Shaping a nanobody against a Pseudomonas DUF3850 protein

The surface this nanobody covers on its target, a DUF3850 domain-containing protein from Pseudomonas, is made mostly of loops. They present several acidic side chains and a methionine, with aromatic residues on a neighbouring strand and a helix at the edge. All structures and outcomes here are computed, and none has been checked by experiment.

Target sequence: MRKFKLKFKYDADDMNPKTLETDRSIKVGDAVELEDGFWYGVMEIRILKRDIQLILSKSSQDAEEAKLVMMQLLSD

Starting nanobody: QVQLVESGGGLVQAGASLRLSCAASGSISSSNIKAMGWYRQAPGKQRELVAAIFNVSGGTNYADSVKGRFTISRDRAKNMVYLQMNSLKPEDTAVYYCNFKIRRGRNVVDSWGQGTQVTVSS

Structure prediction before any mutation:
Amino acid sequence: MRKFKLKFKYDADDMNPKTLETDRSIKVGDAVELEDGFWYGVMEIRILKRDIQLILSKSSQDAEEAKLVMMQLLSD
Amino acid sequence: QVQLVESGGGLVQAGASLRLSCAASGSISSSNIKAMGWYRQAPGKQRELVAAIFNVSGGTNYADSVKGRFTISRDRAKNMVYLQMNSLKPEDTAVYYCNFKIRRGRNVVDSWGQGTQVTVSS
């Protein structure tokens, strides 16, 4: 189990999930499902002092949508 | 448009319990609700998150000052959220606001209730 800290580049909110625990290998460009039931594209992975932080794109209904939305936002 | 209606506030003595309810109505799909919860605002203070629940997973988060005393729950079928408040203290006195975080298109929007007063006397 790895624990990732989360930062929402869009729609940041104090109700958003704070962390993700997963056995998955996560790379930039992947989509992740969070506890709120939505999928988010991983735009960036930052290595912090003792943590790994995922920088997340906008919420989407599924992994394919999350990747498309993220690609659109990156091309802007 | 989503409208939220809170109920269950009132005046009670320290140590008592109250249960807040919030019903969502209007054009809302349960599948677009990310999270629901309660904020509170006491006179002269900023609004603070009290408790949140993720609509799908049911995972919860609480302010430190209410952990162990307050319990949030939801009814997904009815688009309702509840806050059970036990062992109330005068410090819990505030207007309590229901809030839903709703995905609309590519954006997340807030829906807010009008608030319900909770007053805890010593």
């Amino acid at each position: 189990m790895r624990k990732f800290k989360l930062k929402f580049k869009y729609d940041a909110d104090d109700m958003n999930p704070k962390t993700l625990e997963t056995d998955r290998s996560i790379k930039v460009g992947d989509a992740v499902e969070l506890e709120d039931g939505f999928w988010y594209g991983v735009m960036e992975i930052r290595i912090l002092k003792r943590d790994i932080q995922l920088i997340l794109s906008k919420s989407s209904q599924d992994a394919e949508e999350a990747k498309l939305v993220m690609m659109q936002l990156l091309s802007d | 448009q989503v409208q939220l209606v809170e109920s269950g506030g009132g005046l009670v003595q320290a140590g008592a319990s109250l249960r807040l309810s919030c019903a969502a109505s209007g054009s809302i799909s349960s599948s677009n609700i990310k999270a629901m919860g309660w904020y509170r605002q006491a006179p002269g203070k900023q609004r603070e998150l009290v408790a949140a629940i993720f609509n799908v997973s049911g995972g919860t988060n609480y302010a430190d000052s209410v952990k162990g005393r307050f319990t949030i729950s939801r009814d997904r079928a009815k688009n309702m959220v509840y806050l059970q408040m036990n062992s109330l203290k005068p410090e819990d006195t505030a207007v309590y606001y229901c809030n839903f975080k709703i995905r609309r298109g590519r954006n997340v929007v807030d829906s807010w209730g009008q608030g319900t007063q909770v007053t805890v006397s010593s």

Residues are numbered sequentially along each chain, without an antibody numbering scheme. In the starting model, binder Ala35, Tyr39, Leu49, Ala52, Asn99 and Lys101 gather around target Met15. Of the three binding loops, CDR1 meets target Asp36, Phe38 and Tyr40, CDR2 lies over Pro17 and Glu35 to Gly37, and CDR3 reaches Asp13, Lys58 and Ser59. Each round mutates the incumbent, the best design so far, and is judged against it.

Round 1. If the binder carried Asn32Ser/Lys34His/Phe54Ile/Arg106Lys, would its predicted binding get stronger?

Result: No, it would weaken sharply. In the incumbent, Lys34 forms a salt bridge with target Asp36, Phe54 rests against Asn16, Pro17, Glu35 and Asp36, and Asn32 and Arg106 hydrogen bond to target Gln61 and Gln72, respectively. The variant cannot be placed reliably on the target, and no single mutation can be blamed.

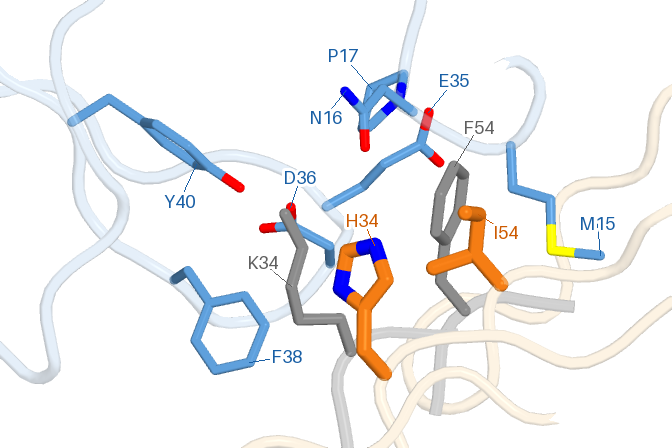
Binder Lys34His/Phe54Ile, with old side chains gray, new ones orange and target residues, including Pro17, Asp36 and Tyr40, blue. In every panel, a dashed line is a polar contact in that particular model; the text follows the consensus of the predictions, so the two can differ.

Round 2. Would swapping the incumbent for Lys34Tyr/Ala52Ile/Ser57Lys/Asp110Tyr improve our hit?

Result: No, a large predicted setback. Replacing binder Asp110 removes a negative charge near target Asp13, which looks helpful. But the binder also gives up the charge of Lys34 and puts larger residues where Ala52 meets target Met15 and Ser57 meets Glu35. Crowding is plausible, though the model offers no dependable pose to confirm it.

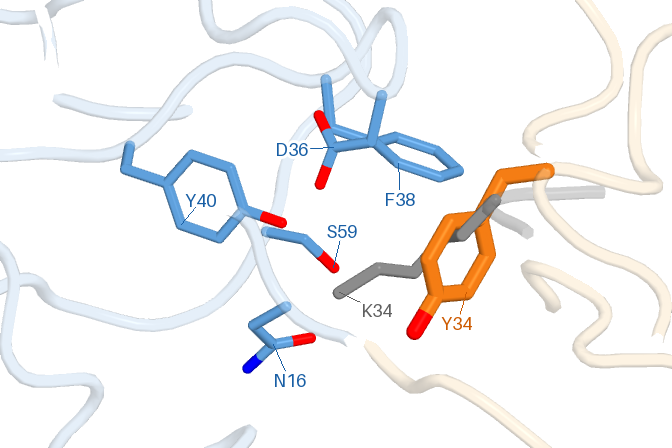
Binder Lys34Tyr with target Asp36, Phe38 and Tyr40.

Round 3. Verdict on Ser31Phe/Asn32Tyr/Phe54Val/Val108Asp?

Result: Strongly detrimental in the prediction. Two rings enter CDR1 near target Gln61, the ring at binder position 54 disappears, and an acid replaces the valine lying against target Asp11. Lost packing and charge repulsion could both contribute, but how this variant sits is uncertain.

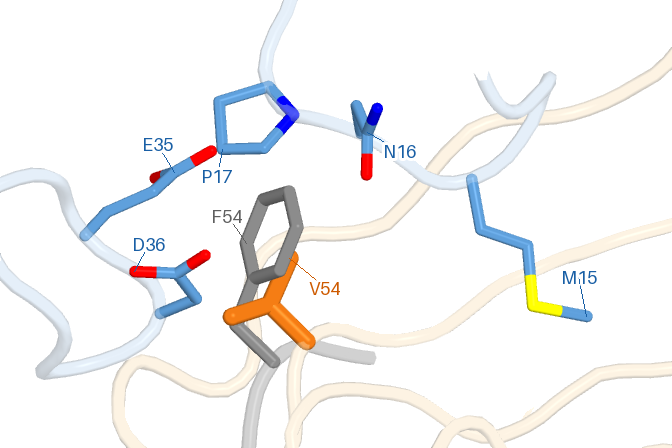
Binder Phe54Val with target Pro17, Glu35 and Asp36.

Round 4. If the binder carried Ala52Gly/Phe54Tyr, would it be expected to bind more strongly?

Result: Yes, predicted binding gets stronger. Tyr54 keeps the ring against target Pro17, Glu35 and Asp36 and adds a hydrogen bond to the Met15 backbone, something phenylalanine has no hydroxyl to make. Gly52 only grazes Met15, where alanine packs against it. The new bond is an attractive explanation, but the two mutations arrive together. Both are carried forward.

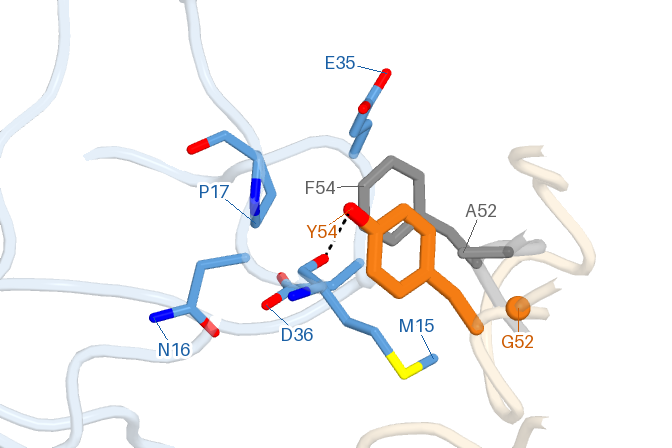
Binder Ala52Gly/Phe54Tyr with target Met15, Pro17, Glu35 and Asp36.

Round 5. Would Lys34Tyr/Gly37Met/Tyr54Asn/Val108His improve on the incumbent?

Result: No, a major setback in the model. Binder Lys34 had a hydrogen bond to target Tyr40, and Val108 touched Asp11, while the binder's own Gly37 had no lasting contact. Asparagine is probably too short to do both jobs of Tyr54, although no reliable complex emerges to separate the causes.

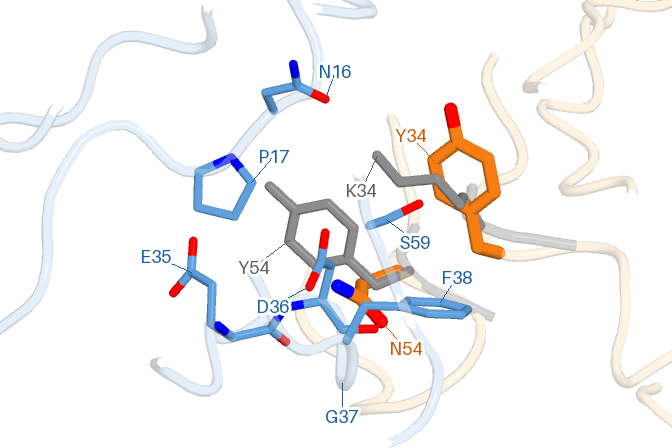
Binder Lys34Tyr/Tyr54Asn, laid onto the earlier design's pose, with target Pro17, Asp36 and Phe38.

Round 6. Verdict on Ile33Tyr/Val108Arg?

Result: Detrimental, as computed. Where valine simply touches target Asp11, Arg108 adds hydrogen bonds to the Asp11 and Ala12 backbone and a salt bridge to Asp13. Tyr33, like isoleucine, only brushes Phe38. Elsewhere, binder Lys34 and Arg103 lose contacts with target Ser59, and Val56 leaves Phe38. A local gain may be paid for across the interface.

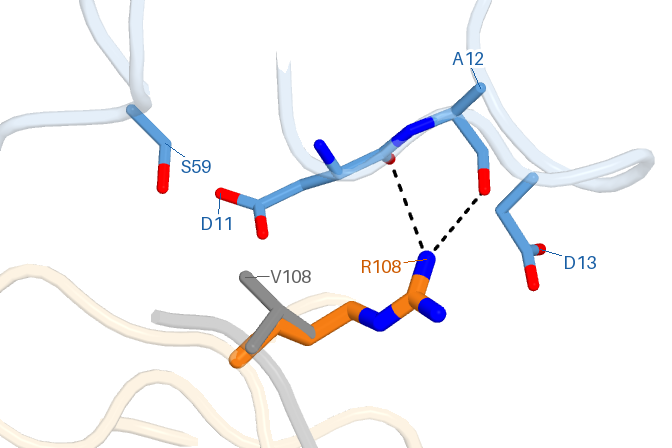
Binder Val108Arg with target Asp11, Ala12 and Asp13.

Round 7. With Tyr54Leu, would modelled binding get stronger?

Result: No, it would weaken greatly. Leucine still lies against target Pro17, Glu35 and Asp36, but cannot hydrogen bond to the Met15 backbone. The Ser59 and Phe38 contacts lost in round 6 go here too, despite some gains elsewhere. This single mutation suggests that hydrophobic contact alone cannot replace tyrosine's flat ring and hydroxyl.

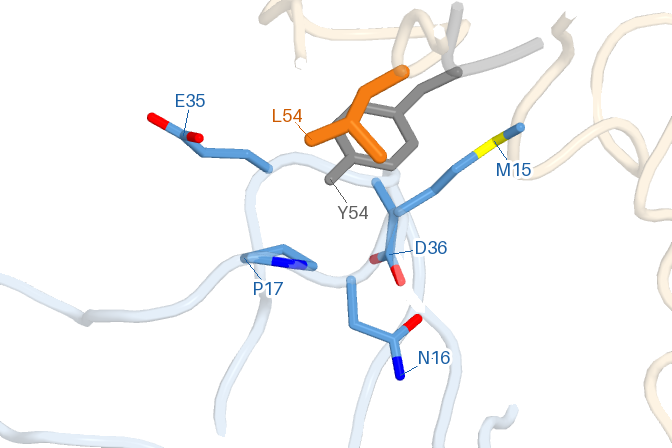
Binder Tyr54Leu with target Met15, Pro17, Glu35 and Asp36.

Round 8. Would trading the incumbent for Ser31Ile/Asn32Ile/Gly37Leu/Ser57Ile improve our hit?

Result: No, the prediction is a severe setback. All four mutations add hydrophobic bulk. Binder positions 31, 32 and 37 had little or no target contact, while Ser57 hydrogen bonded to the Glu35 backbone, which an isoleucine side chain cannot do. With no trustworthy pose, the cause stays open.

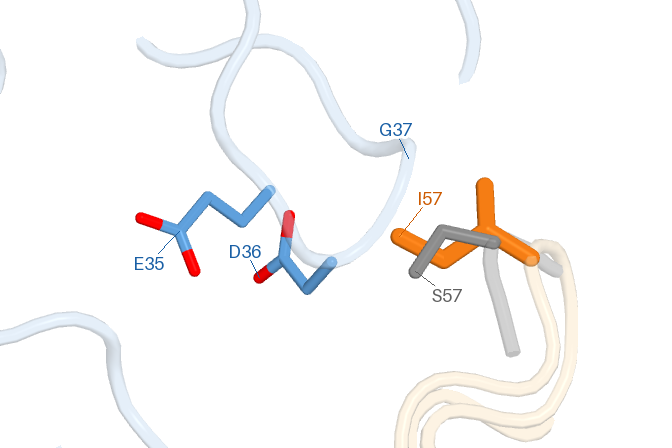
Binder Ser57Ile with target Glu35, Asp36 and Gly37.

Round 9. Verdict on Ile33Leu/Lys34Arg?

Result: Predicted to be detrimental. Arg34 gains salt bridges to target Asp13 and Asp36 and a bond to the Met15 backbone, but gives up lysine's contacts with Tyr40 and Ser59. Leu33 makes no steady contact, binder Ala35 comes off Met15, and Val56 comes off Phe38. Extra charge pairing apparently does not make up for these losses.

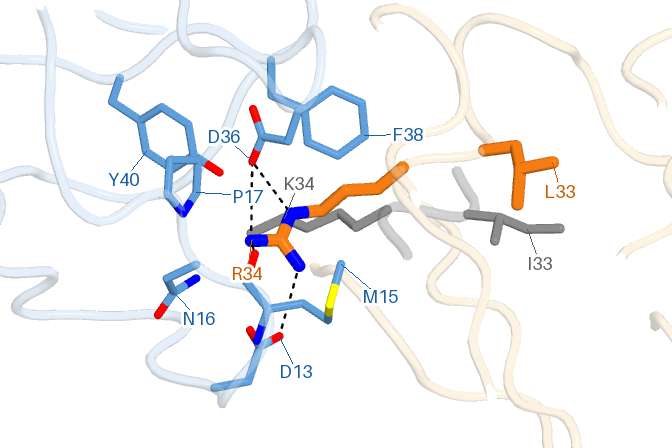
Binder Ile33Leu/Lys34Arg with target Asp13, Met15, Asp36 and Tyr40.

Round 10. If the binder carried Arg103Tyr, would its predicted grip tighten?

Result: No, it would loosen drastically. Arg103 leans on target Phe38, hydrogen bonds to Ser59 and pairs with Glu65. Tyrosine here is enough to leave the model without a convincing complex. The site seems to suit a long, flexible, positive side chain better than a rigid neutral ring.

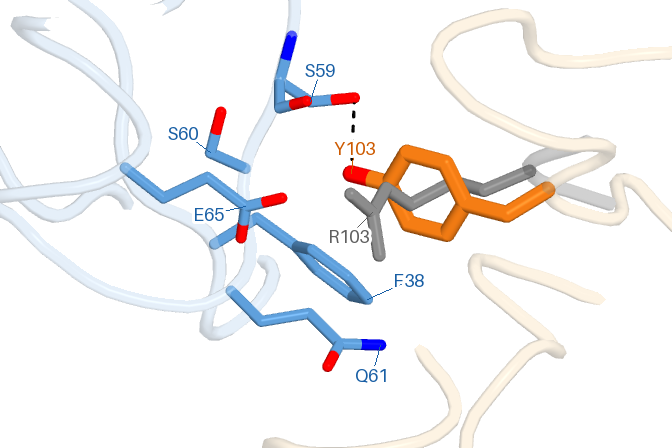
Binder Arg103Tyr with target Phe38, Ser59 and Glu65.

Round 11. Would switching to Ser31Asp/Tyr54Arg improve our hit?

Result: No, a large computed setback. Arginine might seem a natural partner for target Glu35 and Asp36, but it removes the ring that lies against them and Pro17. Binder Ser31 had only skimmed Phe38 and Gln61. The variant's placement is unresolved, and round 7 makes losing Tyr54 the likelier cause.

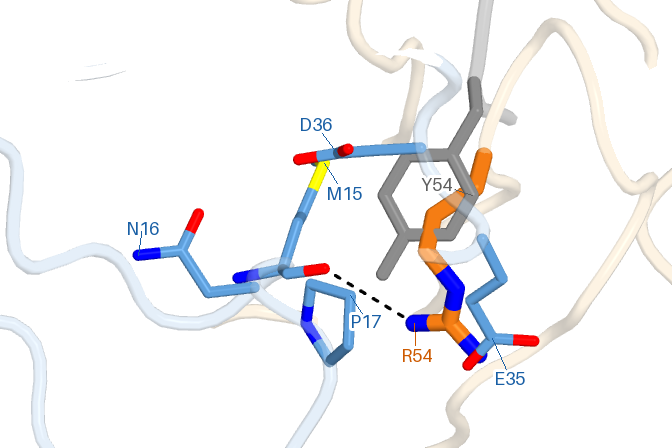
Binder Tyr54Arg with target Pro17, Glu35 and Asp36.

Round 12. Verdict on Tyr54Ile/Asn55Ser/Val56Arg/Arg106Leu?

Result: Highly detrimental in the model. Ile54 keeps its packing partners but loses the bond to target Met15, as leucine does. Arg56 pairs with target Glu33, Leu106 touches Glu65 instead of bonding to Lys58, and position 55 still makes no steady contact. Binder Tyr39 and Ser57 also lose hydrogen bonds to Asp14 and Glu35. The group's outcome does not tell us what each member is worth.

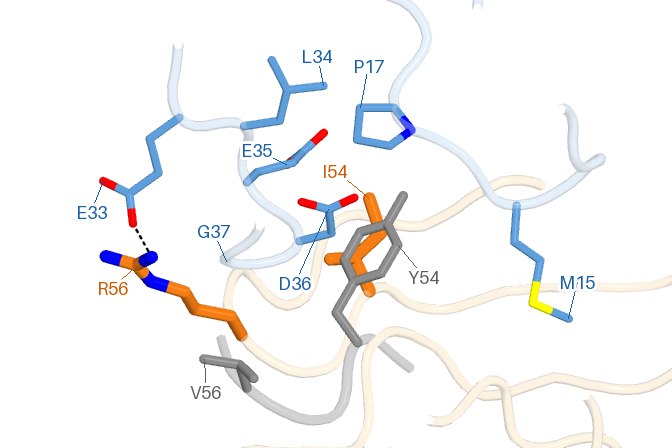
Binder Tyr54Ile/Val56Arg with target Met15, Glu33, Asp36 and Gly37.

Round 13. Would Ser31Asp/Tyr54Asn/Ser57Gln/Asn107Ile strengthen predicted binding?

Result: No, it would be far weaker. The mutations replace three hydrogen bonding residues: binder Tyr54, Ser57 and Asn107, the partners of target Met15, Glu35 and Lys58. Disturbing them together may explain why the variant finds no well-defined position.

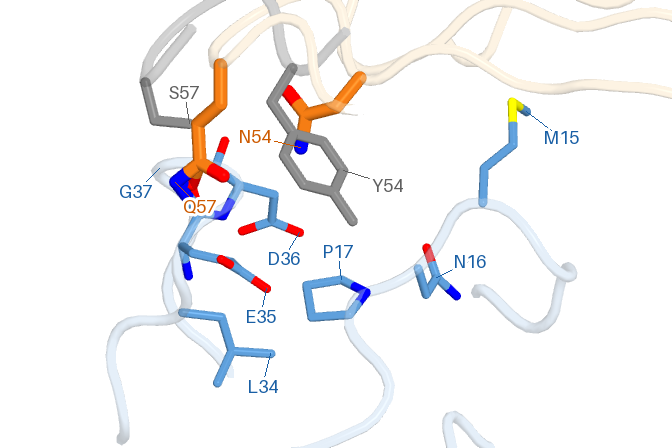
Binder Tyr54Asn/Ser57Gln with target Met15, Pro17 and Glu35.

Round 14. Would replacing the incumbent with Ile53Pro/Tyr54Phe/Arg103Lys/Arg106Leu be an improvement?

Result: No, a steep predicted setback. Phe54 lacks the hydroxyl that reaches target Met15, and proline beside it may distort CDR2. The binder arginines contacting target Ser59 and Lys58 change too. No credible pose shows which of these matters.

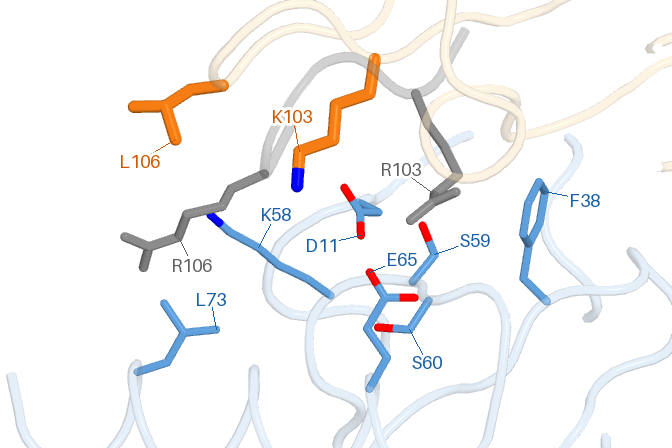
Binder Arg103Lys/Arg106Leu with target Phe38, Lys58, Ser59 and Glu65.

Round 15. Verdict on Val56Arg?

Result: Beneficial in the prediction. Arginine keeps valine's packing against target Gly37 and Phe38 and adds hydrogen bonds to the Gly37 backbone and to both backbone and side chain of Gln61. Its long stem appears to preserve the old contact while its tip reaches new partners. The same mutation was part of the losing group in round 12, where it met Glu33 instead. It now joins the incumbent.

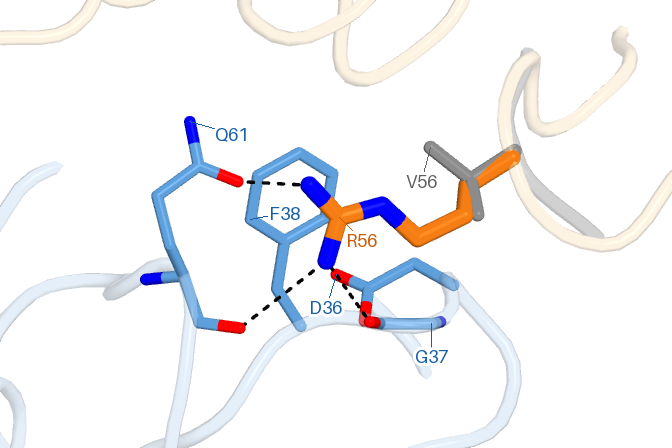
Binder Val56Arg with target Gly37, Phe38 and Gln61.

Round 16. If the binder carried Asn32Leu/Ser57Thr/Arg103Lys/Val108Thr, would computed binding get stronger?

Result: Yes, it would. Thr57 keeps serine's bond to the target Glu35 backbone and adds packing against Asp36. Lys103 holds on to target Phe38 and Ser59, though arginine's salt bridge to Glu65 is gone. Leu32 and Thr108 give up hydrogen bonds to Gln61 and Asp11 and make only glancing contact. These contacts do not clearly explain the gain, and all four mutations are carried forward together.

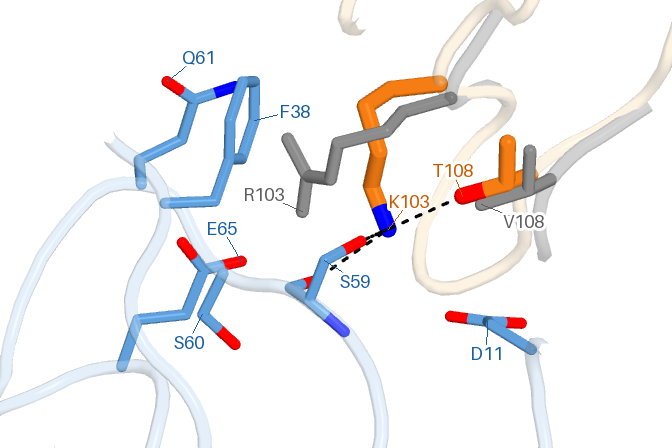
Binder Arg103Lys/Val108Thr with target Asp11, Phe38, Ser59 and Glu65.

Round 17. Would swapping the incumbent for the Ala35Leu variant improve our hit?

Result: No, a large setback is predicted. Leucine touches target Met15 just as alanine does, but binder Tyr39 loses its hydrogen bond and packing with Asp14, and Lys101 comes away from Met15. The larger side chain probably overfills the space around the methionine and displaces its loop.

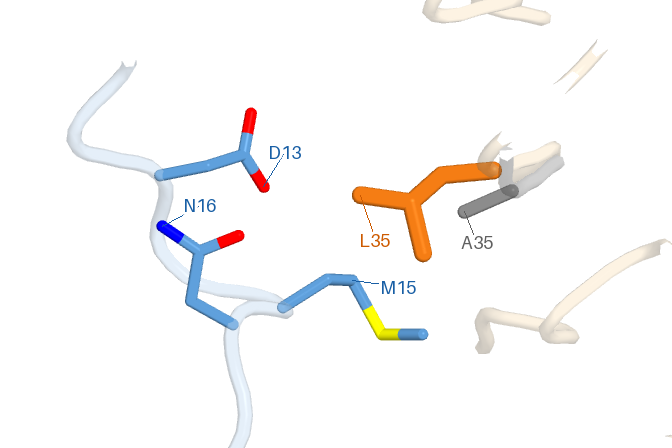
Binder Ala35Leu with target Asp13, Met15 and Asn16.

The best design overall is the one from round 16, carrying Asn32Leu/Ala52Gly/Phe54Tyr/Val56Arg/Ser57Thr/Arg103Lys/Val108Thr. It is predicted to be far better than the start, and its interface is modelled with confidence.

Final nanobody: QVQLVESGGGLVQAGASLRLSCAASGSISSSLIKAMGWYRQAPGKQRELVAGIYNRTGGTNYADSVKGRFTISRDRAKNMVYLQMNSLKPEDTAVYYCNFKIKRGRNTVDSWGQGTQVTVSS

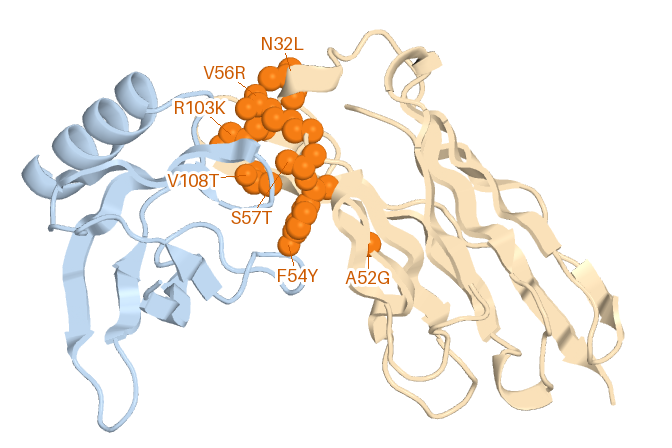
The whole final complex, with the target pale blue, the binder pale orange and side chains that differ from the start as orange spheres.

What does this target want from a binder? The predictions favor a snug seat for target Met15, formed by binder Ala35, Leu49 and Lys101, with Tyr39 bonding to the adjacent Asp14. They also favor side chains that pack while hydrogen bonding to the target's backbone: tyrosine at binder position 54 for Met15, arginine at 56 for Gly37 and Gln61, and a small hydroxyl residue at 57 for Glu35. Position 103 suits a flexible cation, lysine or arginine, spanning target Phe38 and Ser59. Binder Lys34 is worth keeping against Phe38 and Tyr40, as are Arg106 and Asn107 against Gln72 and Lys58, although none of these is tested alone.

The predictions disfavor leucine's bulk at binder position 35, a tyrosine at 103 and loss of the tyrosine at 54. Acidic as this surface is, they do not reward new salt bridges that come at the expense of existing packing and hydrogen bonds.